Substitutions in a minibinder against a Halorussus molybdopterin-dependent oxidoreductase

Target oxidoreductase sequence, possibly a single domain: MNVANAEPAADGDGERPPSVRVEGRETVVVSAARTRSDDLPRATRTCTVECASGVRGTDEWAGVPVDALAVAADFPGETTHLHVAAADFAADVPIRPALGGILAFEREGDREDGAVGLPRFVADGVPGERLVKRVERLSAVALDAGEEPEVG

Starting minibinder, 85 residues: PSKVVEKLKSMPPLDALNYLYDAADNGDKEAVSAILNGPEGMSKPEFDSFAHELLKAVEKQHDLYTYFKVSRKIYRVIRKLRRQQ

The site combines a nonpolar patch, including target Ala70, Val71, Phe75 and Leu99, with the charged target residues Arg45, Asp67 and Arg96. The binder meets it with helices 4 and 5 and the loop between them. Below, residues belong to the binder unless assigned to the target.

All structures and outcomes are computed predictions, with nothing measured in a laboratory. Each design is made from, and compared with, the best so far, called the incumbent.

Design 1. The predicted effect of tyrosine in place of Asp63 is a large reduction in binding. This loop aspartate only grazes target Arg96, and the variant cannot be placed reliably, so contacts do not explain the loss.

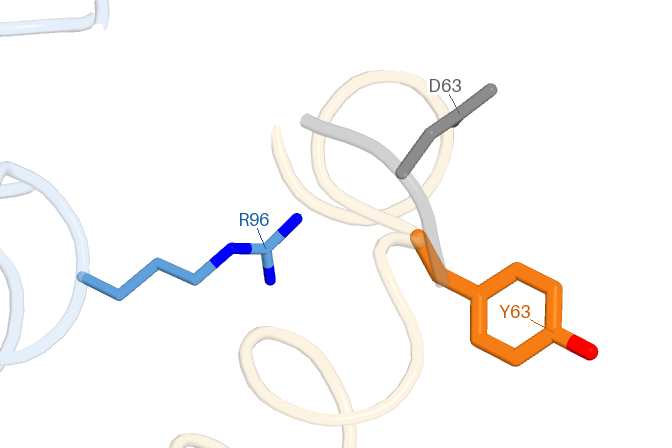
Tyrosine (orange) in place of Asp63 (gray), overlaid on the incumbent's pose near target Arg96 (blue). These views use one predicted model apiece and draw its polar contacts as dashes; only those that persist from model to model count as bonds in the text.

Design 2. With phenylalanine in place of Tyr75, the binder is expected to be inferior. On helix 5, the tyrosine lies against target Pro41, Asp67, Ala68 and Val71 and hydrogen-bonds to that aspartate. The new pose is uncertain, but only the hydroxyl is removed, suggesting that this bond matters.

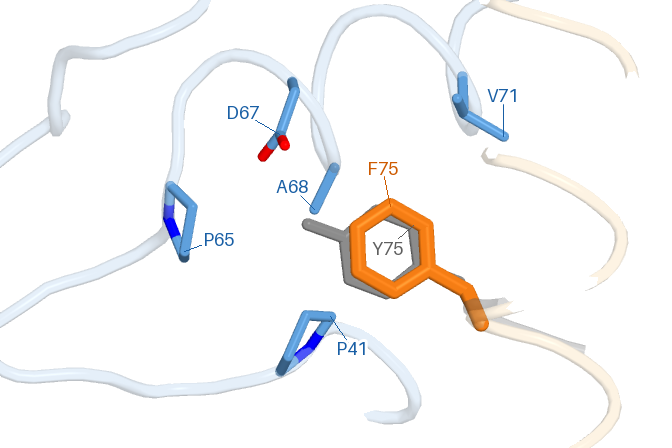
Phenylalanine in place of Tyr75, with target Pro41, Asp67 and Val71.

Design 3. Putting aspartate in place of His52 greatly loosens the modelled grip. The helix 4 histidine rests against target Arg45 and Gly100, whereas the variant finds no dependable pose. A nearby arginine evidently does not guarantee that an acid will suit.

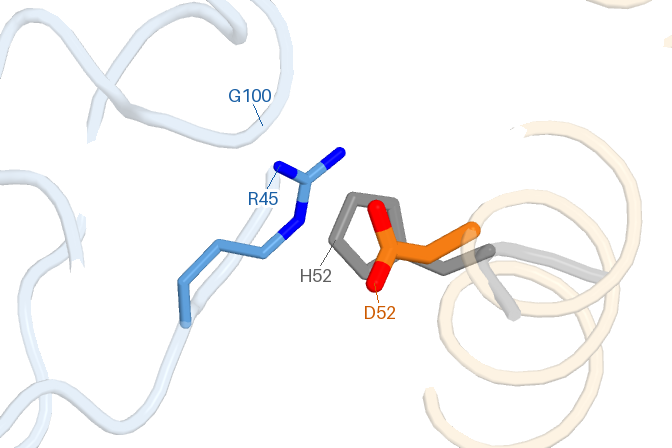
Aspartate in place of His52, overlaid near target Arg45 and Gly100.

Design 4. Glutamate in place of His52 is predicted to underperform the incumbent by far. Its longer reach yields no trustworthy placement against target Arg45 either. Both acids may pay too much to shed water where the histidine packs.

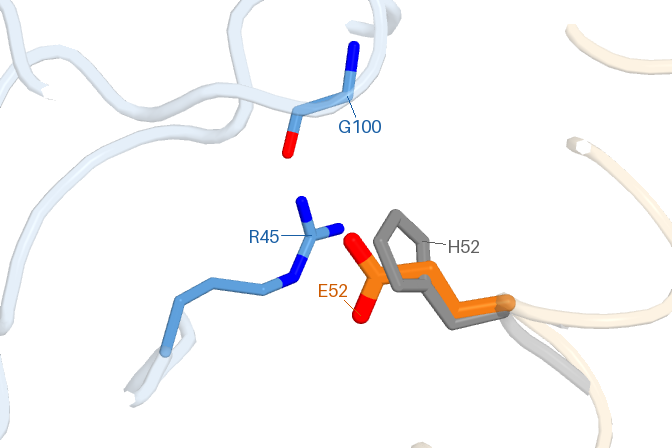
Glutamate in place of His52, overlaid near target Arg45 and Gly100.

Design 5. The model suggests that valine in place of Tyr67 leaves affinity much lower. This helix 5 tyrosine touches target Leu99 and hydrogen-bonds to target Asp67. Without it the docking is uncertain, so the present interface may depend on those contacts.

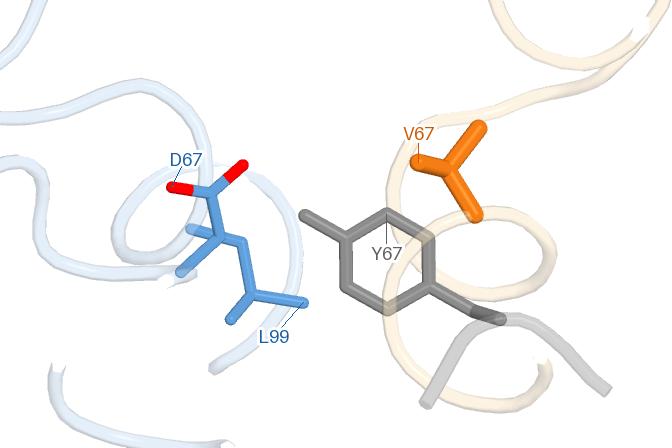
Valine in place of Tyr67, with target Asp67 and Leu99.

Design 6. The computed effect of glutamine in place of Tyr75 is a steep fall in binding. No reliable pose emerges. Glutamine can donate a hydrogen bond, but probably cannot reproduce the ring's packing against target Pro41 and Val71.

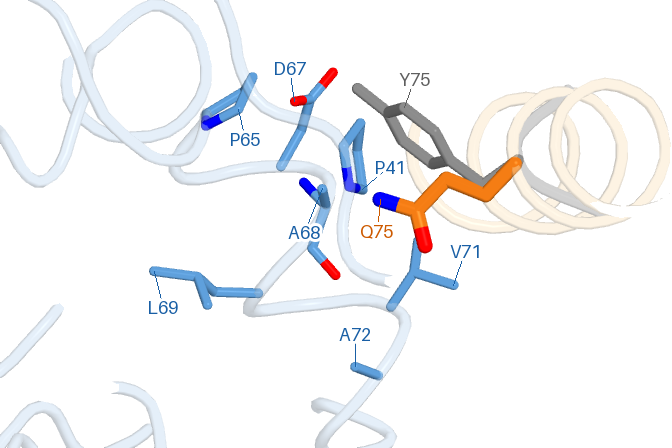
Glutamine in place of Tyr75, overlaid near target Pro41, Asp67 and Val71.

Design 7. With tyrosine in place of Lys60, the binder is predicted to be far inferior. The helix 4 lysine has no persistent target contact and the variant's placement is doubtful, leaving the loss unexplained.

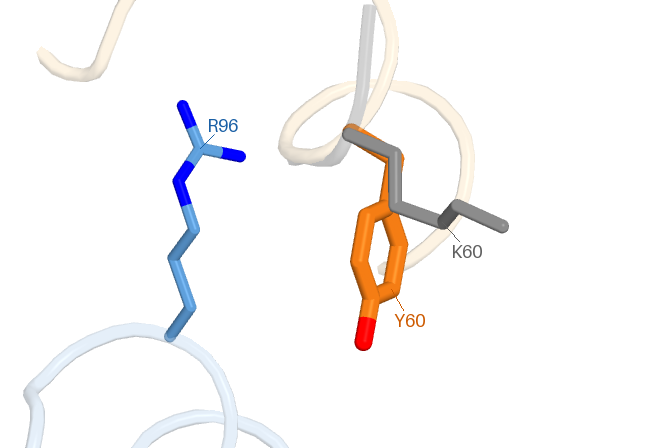
Tyrosine in place of Lys60, with target Arg96.

Design 8. Introducing isoleucine in place of Lys60 and leucine in place of Arg72 sharply weakens the predicted grip. On helix 5, Arg72 leans on target Val71 and forms a salt bridge with target Asp74. Leucine cannot keep that bridge, but with paired substitutions and no settled pose, neither can be blamed alone.

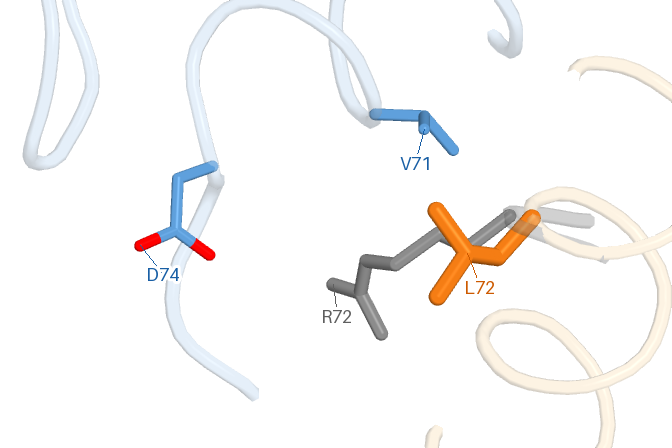
Leucine in place of Arg72, overlaid near target Val71 and Asp74.

Design 9. Methionine in place of Tyr75 falls far short of the incumbent in predicted binding. It offers neither a ring nor a hydroxyl for target Asp67, and the complex is poorly defined. Phenylalanine's smaller loss suggests that both features contribute.

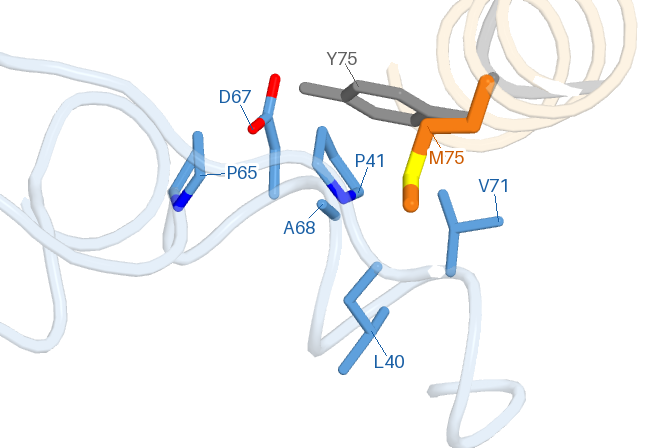
Methionine in place of Tyr75, overlaid near target Pro41, Asp67 and Val71.

Design 10. The model suggests that tyrosine in place of His52 leaves affinity about where it was. Tyrosine still lies against target Arg45 and adds a hydrogen bond to it, but loses target Gly100, perhaps an even trade. The starting design remains the incumbent.

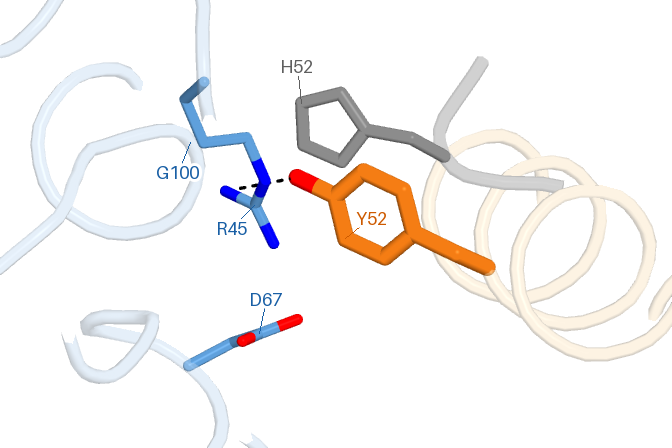
Tyrosine in place of His52, with target Arg45, Asp67 and Gly100.

Design 11. The predicted effect of isoleucine in place of Glu59 is an improvement in binding. This helix 4 position gives up its salt bridge to target Arg96 but keeps its packing and backbone hydrogen bond there. New nonpolar contact with target Leu99 plausibly outweighs the lost charge pair. Ile59 is carried forward.

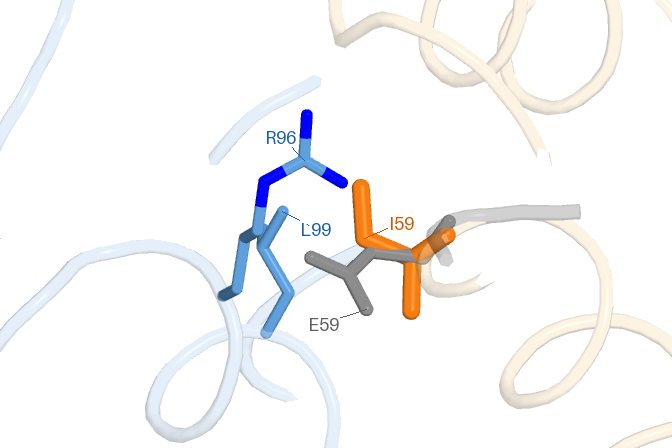
Isoleucine in place of Glu59, with target Arg96 and Leu99.

Design 12. With lysine in place of Pro45 and leucine in place of His52, the binder is expected to be superior. Where proline has no lasting contact, Lys45 on helix 4 forms a salt bridge with target Glu60. Leu52 stays against target Arg45, giving up the incumbent histidine's hydrogen bond to it and contact with target Gly100. The gain cannot be divided between the substitutions, and both are kept.

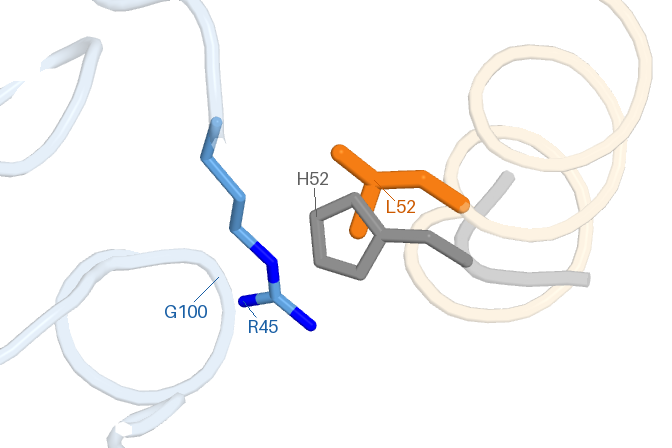
Leucine in place of His52, with target Arg45 and Gly100.

Design 13. Putting glutamine in place of Lys60 leaves the modelled grip essentially unchanged. Only a glancing contact with target Arg96 disappears, and it apparently matters little. The incumbent keeps its lysine.

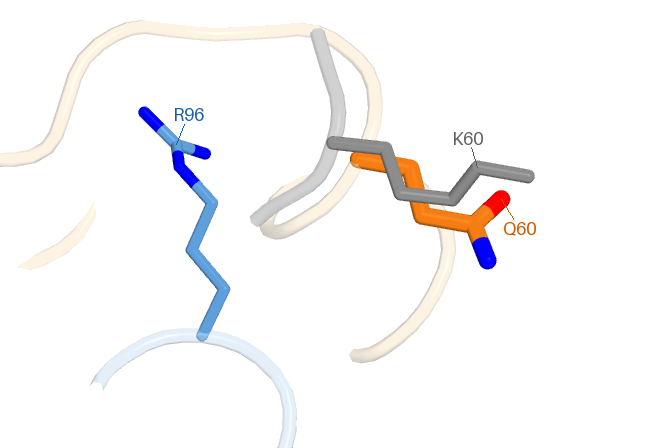
Glutamine in place of Lys60, with target Arg96.

Design 14. Methionine in place of Lys45 is predicted to underperform the incumbent. It still reaches target Glu60 but cannot pair with its charge, which suggests that the salt bridge is useful.

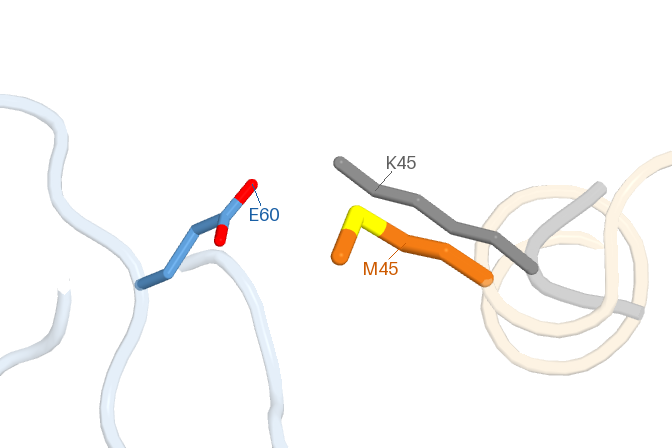
Methionine in place of Lys45, with target Glu60.

Design 15. The model suggests that asparagine in place of Leu64, with tryptophan in place of Tyr67, leaves affinity far lower. On helix 5, Leu64 nestles against target Gly77, Thr79 and Ile95, while Tyr67 meets target Asp67 and Leu99. Polarity at 64 or bulk at 67 could be responsible, but there is no credible pose to inspect.

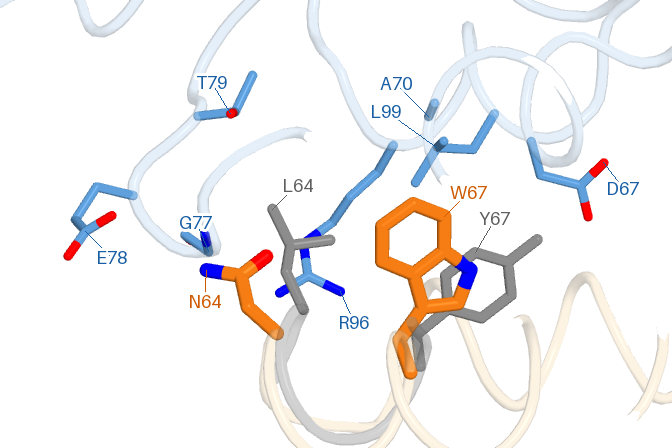
Asparagine in place of Leu64 and tryptophan in place of Tyr67, overlaid near target Asp67, Gly77, Thr79 and Leu99.

Design 16. The computed effect of methionine in place of Lys60 and tyrosine in place of Phe68 is a reduction in binding. Position 60 still just brushes target Arg96. The helix 5 ring retains target Phe75 and Leu99 but loses target Ala70. A hydroxyl may suit this nonpolar patch poorly, although its effect is not isolated.

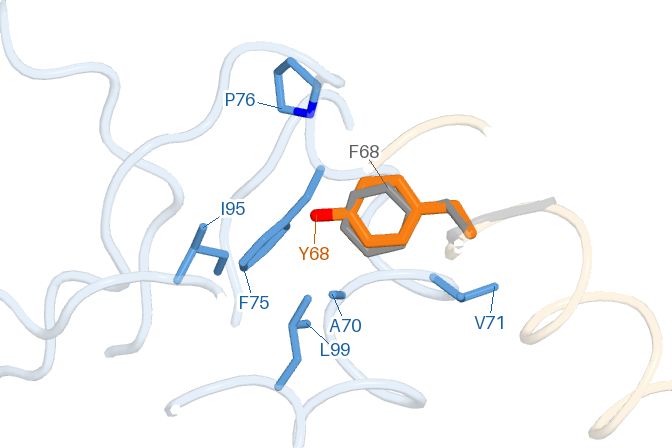
Tyrosine in place of Phe68, with target Ala70, Phe75 and Leu99.

Design 17. With arginine in place of Lys45 and tryptophan in place of Ile59, the binder is predicted to be much inferior. Arginine preserves the charge facing target Glu60, while tryptophan may crowd target Arg96 and Leu99. The pose is unresolved, however, and either substitution could be at fault.

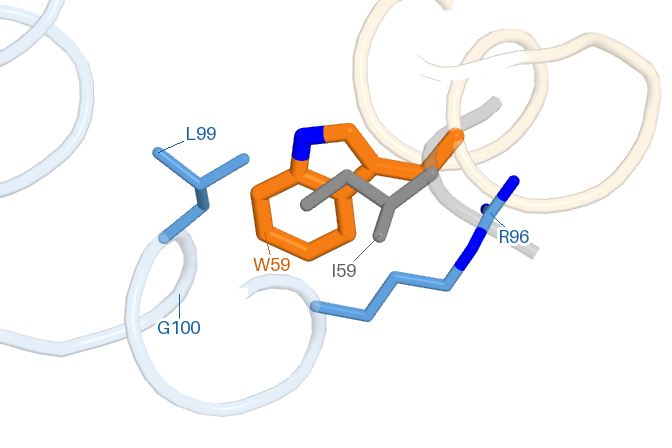
Tryptophan in place of Ile59, with target Arg96, Leu99 and Gly100.

Design 18. Introducing valine in place of Tyr67 greatly improves the predicted grip, and the substitution is kept. Valine loses the hydrogen bond to target Asp67 and scarcely reaches target Leu99. However, Ser71 now touches and hydrogen-bonds to that aspartate, and Phe68 gains target Val71, so the smaller side chain may let helix 5 settle closer. The same substitution fares very badly in design 5. Presumably some combination of Lys45, Leu52 and Ile59 now holds the binder without the tyrosine.

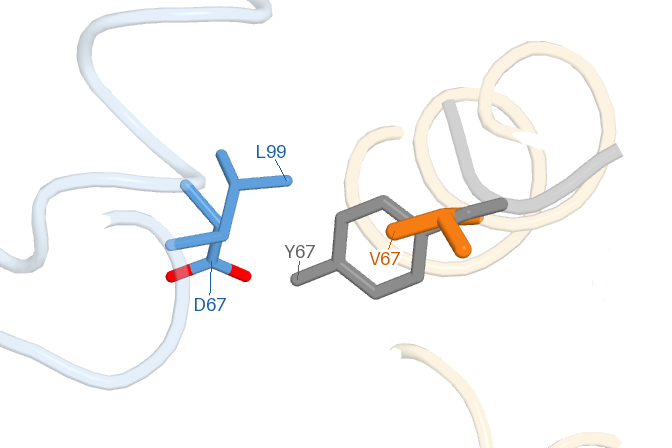
Valine in place of Tyr67, with target Asp67 and Leu99.

Design 18 is the best overall. It carries Lys45, Leu52, Ile59 and Val67, has a confidently modelled interface, and is predicted to bind far better than the start.

Final sequence: PSKVVEKLKSMPPLDALNYLYDAADNGDKEAVSAILNGPEGMSKKEFDSFALELLKAVIKQHDLYTVFKVSRKIYRVIRKLRRQQ

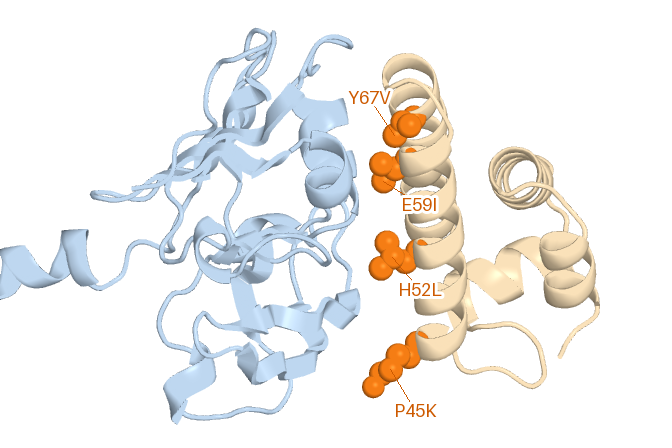
The final complex, with the target pale blue, the binder pale orange and side chains that differ from the start as orange spheres.

On helix 4, the predictions favor lysine at 45 for target Glu60, an uncharged packing residue at 52 for target Arg45, and isoleucine at 59 for target Arg96 and Leu99. In the final model, Lys56 also pairs with target Asp124, and Ile59 and His62 make backbone hydrogen bonds to target Arg96.

On helix 5, they favor keeping Leu64 against target Gly77 and Thr79, Phe68 on the nonpolar patch, and Arg72 against target Val71, although these are varied only alongside other positions. The hydroxyls of Ser71 and Tyr75 serve target Asp67. Valine is preferred at 67, but only with the helix 4 substitutions present. The predictions argue against acids at 52, replacing Tyr75, removing the charge at 45, and tyrosine at 60 or 63, and more tentatively against tryptophan at 59 or 67.